The target was a regulatory helix-turn-helix LysR family protein from Pasteurellaceae, possibly just one domain of it.

Target: MQKTDELRTIVSFIQASQAGSFTQAAEVLGLTPAAVSKNVSTLEKSLGVRLFNRTTRSLSLTNEGKQFAEQAKIAVELLTQASENLRQANIAPCQRPIATS

Starting nanobody, numbered sequentially along the chain: QVQLVESGGGLVQPGGSLRLSCAASGITLSFATAGWYRQAPGKQRELVARSILSLGTDYADSVKGRFTISRDNDKSTVYLQMNSLKPEDTAVYYCNIKGAIKSEGRVIDSWGQGTQVTVSS

This is the structural model for those sequences.
């Protein structure tokens, strides 16, 4: 089972859209540029649309890419906040420090 | 420019806890990769924990279940909660932030100066 493939493809797409470059997105993510490009292509195949225009000089979003990027960024931020709310129990257990006034 | 300041290190007994903080200025964390690395004397720097675009986290096997990375993107701060500390956790801990700036065609790859964590009885 490829339990992280879909998330990895979405994260790769978001970072590539932010950076405007597969190479720079790869640097941020700790991946190779080929891996980022493959992840984006996998996402495009899964959705049945192109998200980037494939020019020789620059990376730009298609109309579908712009719409998806906007919604994907919102979804990522919501998931992040939900995850961080759960992590708060590990950062500062309030029952002990409250006694320090 | 981007500056990273770590804090929260110190001396602690085995089994104790520490919370490291990394305050980042000059960069927005929302879509950056943030991480904690450590380096013990005579060893190479190693990944401890990494938060990728606020979605995924990676932990070194030696710290899973004991350490938790988190972030507060509004305060541009990354945290490492370290519980059940062991002597082998003794090291200098470094914060790292990577993010892309599209308008300049470059990646920010910034490191803090480090904070010492010492676990000894």
């Amino acid at each position: 089972m490829q339990k992280t493939d879909e998330l990895r493809t979405i994260v790769s797409f978001i970072q590539a859209s932010q950076a405007g470059s597969f190479t720079q997105a790869a640097e941020v993510l700790g991946l190779t540029p080929a891996a980022v490009s493959k992840n984006v292509s996998t996402l495009e195949k899964s959705l049945g649309v192109r998200l980037f225009n494939r020019t020789t000089r620059s990376l730009s979003l298609t109309n579908e890419g712009k719409q998806f990027a906007e919604q994907a960024k919102i979804a990522v931020e919501l998931l992040t906040q939900a995850s961080e709310n759960l992590r708060q129990a590990n950062i500062a257990p309030c029952q002990r420090p409250i006694a320090t006034s | 420019q981007v500056q990273l300041v770590e804090s929260g290190g110190g001396l602690v007994q085995p089994g104790g806890s520490l919370r490291l903080s990394c305050a980042a200025s000059g960069i927005t964390l929302s879509f950056a990769t943030a991480g904690w690395y450590r380096q013990a004397p005579g060893k190479q720097r190693e990944l401890v924990a990494r938060s990728i675009l606020s979605l995924g986290t990676d932990y070194a096997d030696s710290v899973k279940g004991r350490f938790t990375i988190s972030r507060d993107n509004d305060k541009s701060t990354v945290y490492l909660q370290m519980n059940s500390l062991k002597p082998e956790d003794t090291a200098v801990y470094y914060c790292n932030i990577k993010g892309a700036i599209k308008s300049e065609g470059r990646v920010i790859d910034s490191w803090g100066q480090g904070t010492q964590v010492t676990v000894s009885s």

Every structure here was modeled, so each binding effect is a prediction rather than a measurement.

The first step was p.Gly105Asn in CDR3, and the way I see it, it was a non-event for predicted binding. Glycine's backbone had hydrogen-bonded to target Gln24, which asparagine only grazed. Binder Ser30 meanwhile settled against target Glu77. The starting sequence remained the working design.

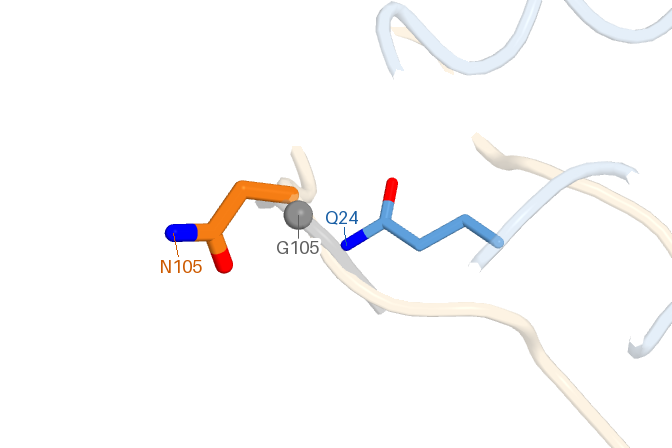
The p.Gly105Asn site beside target Gln24, with the old side chain gray, the new one orange and target residues blue. Dashes in these pictures mark polar contacts in a single prediction; the text follows the consensus of the predictions, so the two can differ.

Here's the takeaway for p.Thr33Met in CDR1 with p.Arg106Leu in CDR3: predicted binding deteriorated. Thr33 had rested on target Val28 and hydrogen-bonded to its backbone, while Arg106 merely brushed target Gln24. Methionine lacks threonine's hydroxyl, a plausible cost, but the variant could not be placed reliably and neither substitution was tried alone.

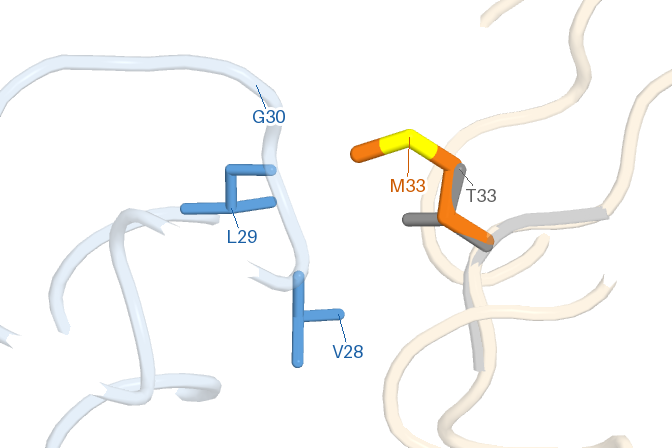
p.Thr33Met near target Val28, Leu29 and Gly30, with the variant laid onto the earlier pose.

Predicted binding, given p.Leu55Val in CDR2, stayed level. Valine kept leucine's contacts with target Leu7 and Val11 and added packing and a backbone hydrogen bond to Arg8. A shorter hydrophobic side chain apparently sufficed, but the working design kept leucine.

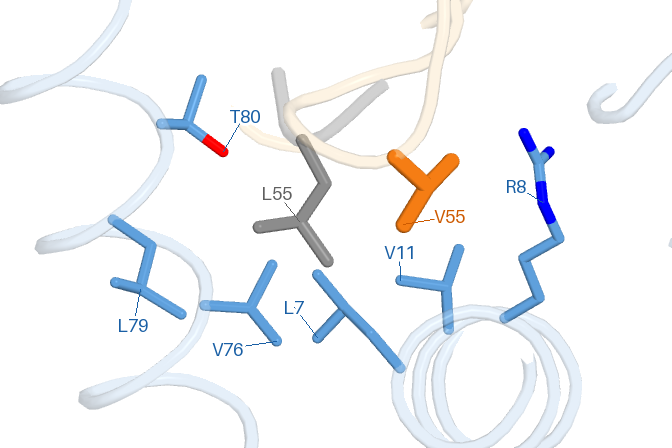
p.Leu55Val among target Leu7, Arg8, Val11, Val76, Leu79 and Thr80.

As I read it, p.Leu55Gly was a predicted loss for binding. Nothing was left of the side chain that had covered target Leu7 and Val11, and the model found no convincing arrangement. Lost hydrophobic burial and a floppier loop were both possible causes.

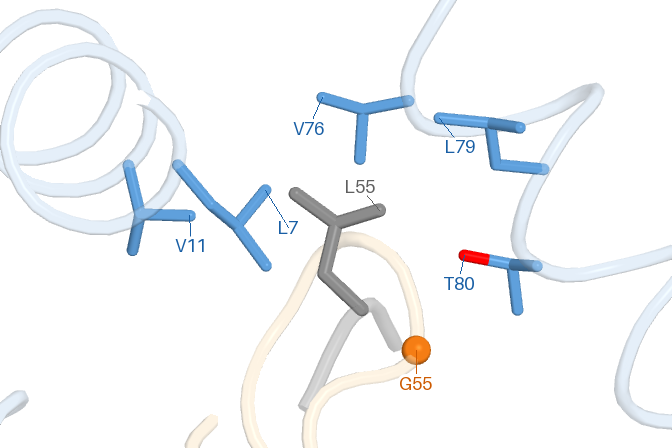
p.Leu55Gly laid onto the earlier pose, near target Leu7, Val11, Val76, Leu79 and Thr80.

The takeaway for p.Ser54Asn in CDR2 with p.Gly105Ser was that computed binding held steady. Asn54 lay against target Thr80 as serine had, adding a backbone hydrogen bond, and Ser105 preserved the backbone bond to target Gln24. Framework Arg71 gained another to target Gln88. The extra bonds brought no evident benefit, and the pair was set aside.

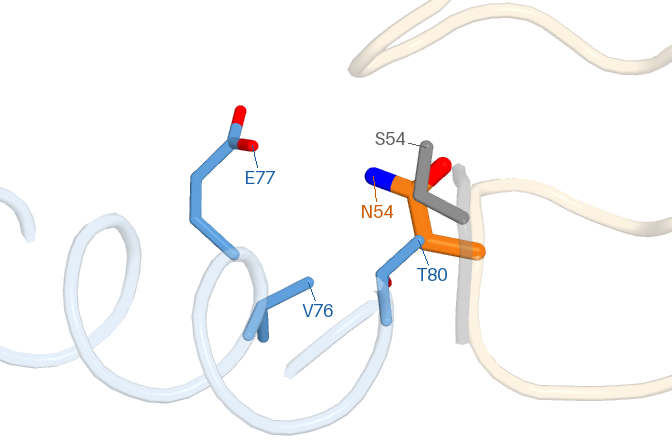
p.Ser54Asn beside target Val76, Glu77 and Thr80.

Given p.Gly56Ile in CDR2, predicted binding rose. Glycine had made no lasting contact, whereas isoleucine lay across target Leu7, Arg8 and Val11, probably burying more of that helix's greasy surface. Nearby, binder Leu53 gained a backbone hydrogen bond to target Thr80, and Ser54 packed against and hydrogen-bonded to target Glu84. This became the working design.

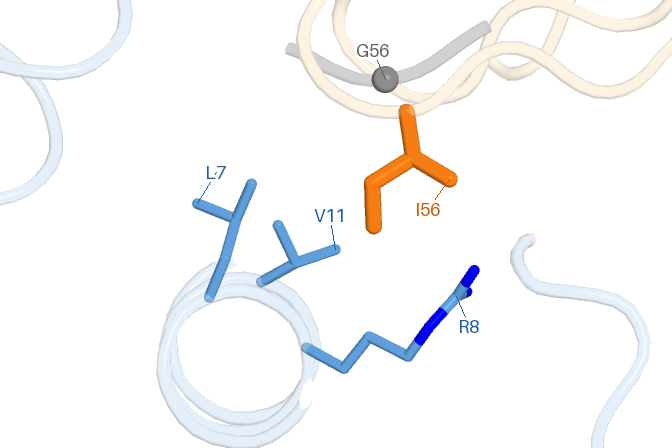
p.Gly56Ile with target Leu7, Arg8 and Val11.

To my eye, p.Asp58Glu in CDR2 made no real difference to modeled binding. Aspartate had hardly reached target Arg8, and the longer glutamate formed a salt bridge with it. Such pairs can repay little more than the cost of shedding water, which may explain the tie. Asp58 stayed.

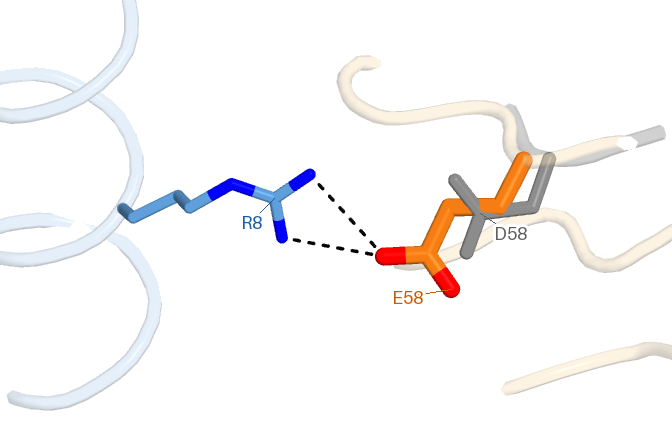
p.Asp58Glu beside target Arg8.

Here's the takeaway for p.Ile56Val with p.Asp58Glu: expected binding deteriorated. Glu58 again paired with target Arg8, but Val56 touched only Leu7, giving up isoleucine's hold on Arg8 and Val11. Since the glutamate alone had been neutral, the shorter reach of valine was the likely cause.

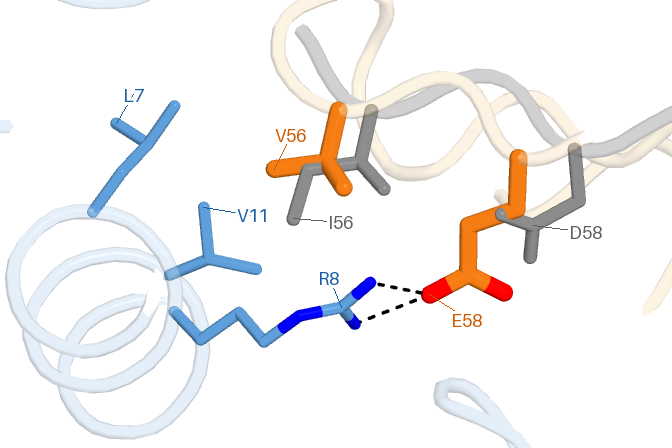
p.Ile56Val and p.Asp58Glu with target Leu7, Arg8 and Val11.

Modeled binding, given p.Phe31Leu in CDR1 and p.Gly105Arg, stayed level. Leu31 kept a backbone hydrogen bond to target Gln15 but traded the ring's contacts with Ile14, Lys73 and Glu77 for Gln18. Arg105 retained the backbone bond to target Gln24 and reached the backbone of Gly20 too. A loss and a gain may have canceled, and neither substitution was kept.

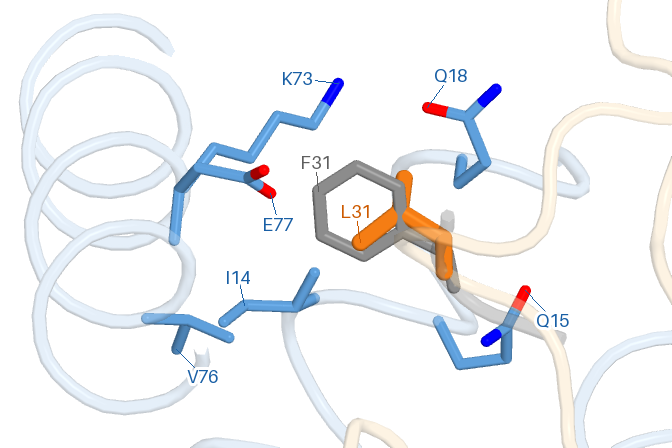
p.Phe31Leu among target Ile14, Gln15, Gln18, Lys73, Val76 and Glu77.

The way I see it, p.Leu55Ala with p.Lys102Thr in CDR3 was a large predicted loss. In the working design, Leu55 sat against target Leu7, Val76 and Leu79, while Lys102 only skimmed Gln18, Ala19 and Gly20. The variant had no dependable placement. An undersized residue at 55 would fit the glycine result, though Thr102 may have contributed.

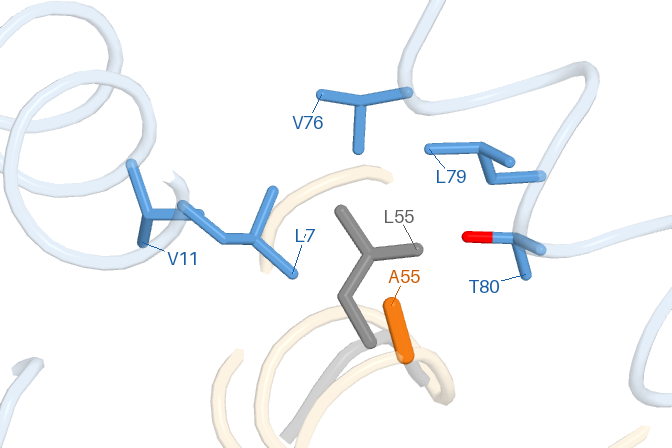
p.Leu55Ala near target Leu7, Val11, Val76, Leu79 and Thr80.

For p.Leu53Met with p.Ser54Gly, both in CDR2, the takeaway was that predicted binding improved. Methionine kept leucine's contacts with target Val11, Val76 and Thr80 and extended to Ile14 and Gln15. Gly54 gave up serine's contacts with target Thr80 and Glu84 but held a backbone bond to Arg87, while binder Arg71 lost its bond to Gln88. Methionine's flexible reach or glycine's freedom to turn could have helped, and both entered the working design.

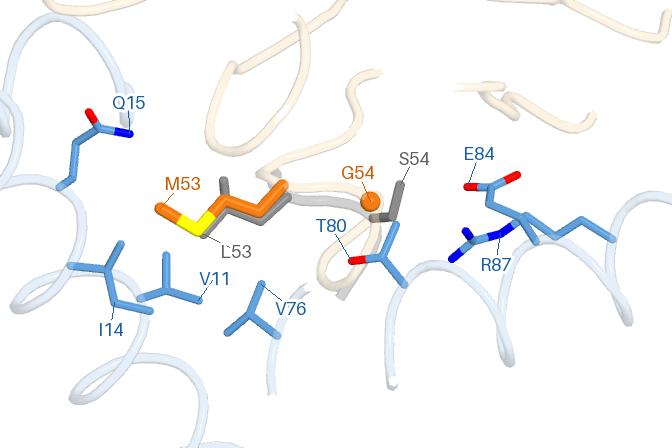
p.Leu53Met and p.Ser54Gly with target Val11, Ile14, Gln15, Val76, Thr80, Glu84 and Arg87.

Computed binding, given p.Leu55Tyr, dropped sharply. Leucine had nestled among target Leu7, Val76, Leu79 and Thr80, but tyrosine touched only Leu7, and binder Met53 slipped off Gln15. The rigid, hydroxyl-tipped ring seemed too bulky for this hollow between helices.

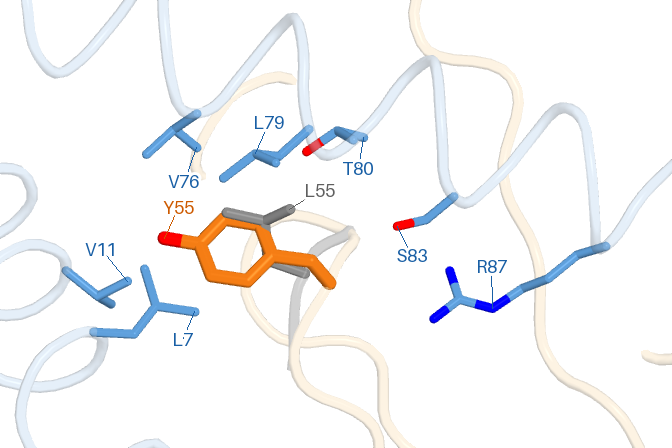
p.Leu55Tyr among target Leu7, Val11, Val76, Leu79, Thr80, Ser83 and Arg87.

In my reading, p.Val107Trp in CDR3 was a loss for predicted binding. Tryptophan kept valine's contacts with target Gln24 and Val28 but exchanged Glu27 for Ala19. It seemed to crowd its neighbors, since binder Ala100 left Ala19 and Gly105 lost its bond to Gln24. A new contact between binder Ile52 and target Leu29 did not compensate.

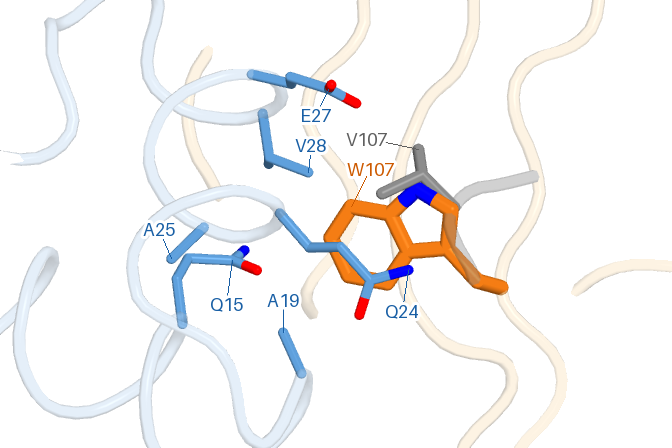
p.Val107Trp among target Gln15, Ala19, Gln24, Ala25, Glu27 and Val28.

Here's the takeaway for p.Phe31Leu with p.Met53Phe: modeled binding deteriorated. Phe53 touched the same target residues as methionine. Leu31 kept target Gln15 and Lys73 and picked up Gln18, but lost Ile14, Val76 and Glu77. Thinner packing at 31 or a stiffer fit at 53 could have been responsible.

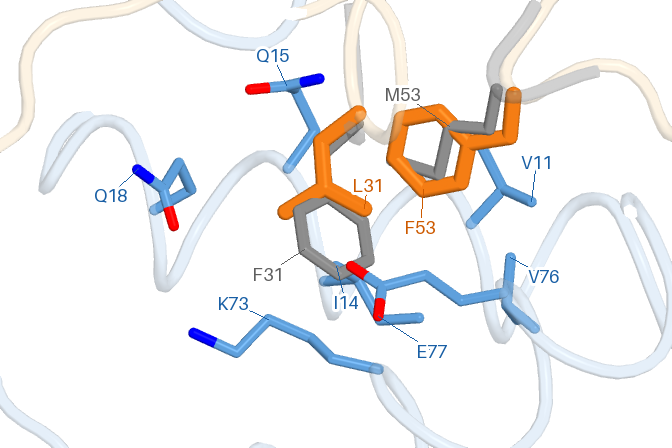
p.Met53Phe and p.Phe31Leu with target Val11, Ile14, Gln15, Gln18, Lys73, Val76 and Glu77.

Expected binding, given p.Ile56Asn, dropped steeply. Isoleucine had covered target Arg8 and Val11, while asparagine held on to nothing. Binder Met53 also lost Gln15 and Val76, and Ala100 lost Ala19. A polar amide apparently could not replace the hydrophobic support at 56.

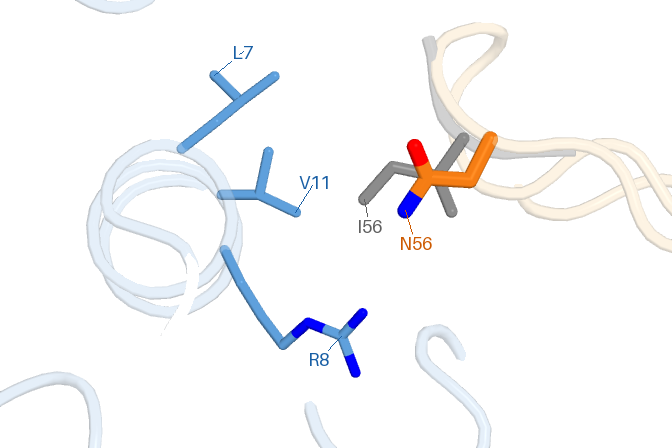
p.Ile56Asn near target Leu7, Arg8 and Val11.

The way I see it, p.Ala100Ile in CDR3 was a gain for predicted binding. Alanine had touched only target Ala19, whereas isoleucine spanned Ala19 and Val28, probably filling spare nonpolar space. Binder Phe31 gained target Gln18. One like-charge pairing disappeared (binder Asp109, target Glu27) as another appeared (binder Lys102, target Lys73). Ile100 joined the working design.

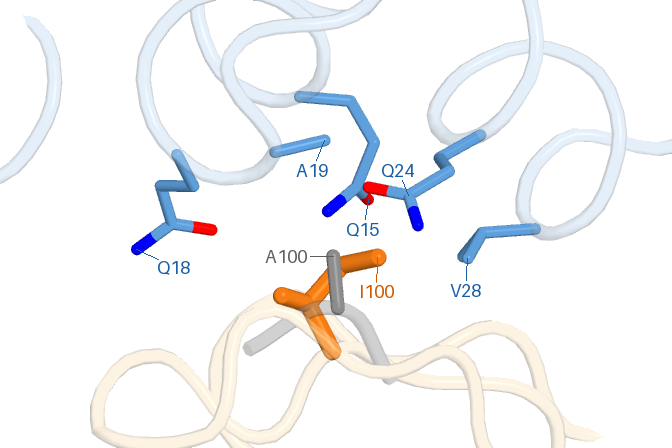
p.Ala100Ile among target Gln15, Gln18, Ala19, Gln24 and Val28.

The takeaway for p.Gly54Val with p.Leu55Asp was that computed binding deteriorated badly. The binder shifted, with Val54 taking over leucine's place against target Leu7, Val76 and Leu79, and Asp55 forming a salt bridge with Arg87, glycine's former partner. Binder Met53 lost its bond to Thr80, Arg71 left Glu84, and Asp109 again approached the like-charged Glu27. The hollow may have rejected a charge, though valine could also have strained the loop.

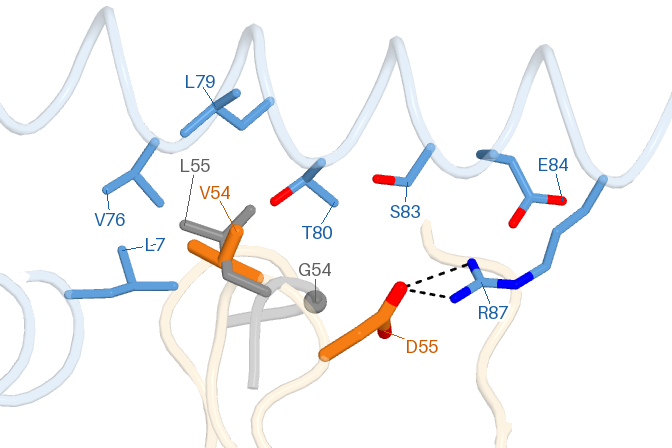
p.Gly54Val and p.Leu55Asp with target Leu7, Val76, Leu79, Thr80, Ser83, Glu84 and Arg87.

Predicted binding, given p.Ile52Pro in CDR2 and p.Leu55Val, rose. Ile52 had only grazed target Arg8, Val11 and Leu29, whereas proline sat against Leu29 and may have steadied the loop. Val55 kept all of leucine's partners, though binder Phe31 lost target Val76. Valine's earlier neutrality hinted that proline helped, but that was in a different background. Both were kept.

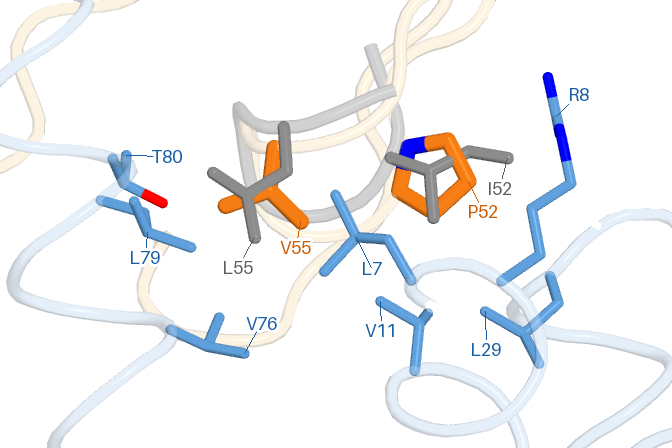
p.Leu55Val and p.Ile52Pro with target Leu7, Arg8, Val11, Leu29, Val76, Leu79 and Thr80.

That made the best design overall, carrying p.Ile52Pro, p.Leu53Met, p.Ser54Gly, p.Leu55Val, p.Gly56Ile and p.Ala100Ile. It was predicted to bind far better than the start, with a confidently modeled interface.

Final design: QVQLVESGGGLVQPGGSLRLSCAASGITLSFATAGWYRQAPGKQRELVARSPMGVITDYADSVKGRFTISRDNDKSTVYLQMNSLKPEDTAVYYCNIKGIIKSEGRVIDSWGQGTQVTVSS

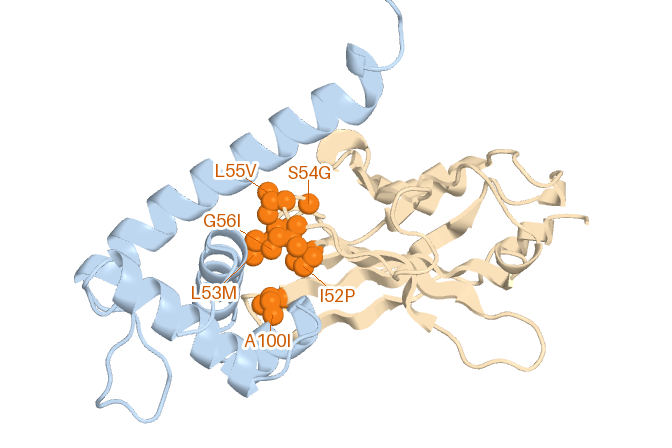
The final complex, with the target pale blue, the binder pale orange and changed side chains as orange spheres.

Above all, the predictions favored well-fitted hydrophobic side chains in CDR2. That meant leucine or valine at 55 against target Leu7, Val76, Leu79 and Thr80, and isoleucine at 56 across Leu7, Arg8 and Val11. Met53, spanning target Val11, Ile14, Gln15 and Val76, was favored together with Gly54, as was Pro52 on Leu29 together with Val55.

Around target Val28, the models preferred isoleucine at 100 and a compact valine at 107, with Thr33 hydrogen-bonding to the target backbone. Phe31 on target Ile14 and Lys73, and Arg71 on Glu84, also remained in the interface. Position 105 tolerated variety, and 58 accepted either acid.

The predictions argued against tiny, aromatic or charged residues at 55, short or polar ones at 56, and tryptophan at 107. Extra salt bridges and hydrogen bonds did little for modeled binding unless the hydrophobic fit improved too.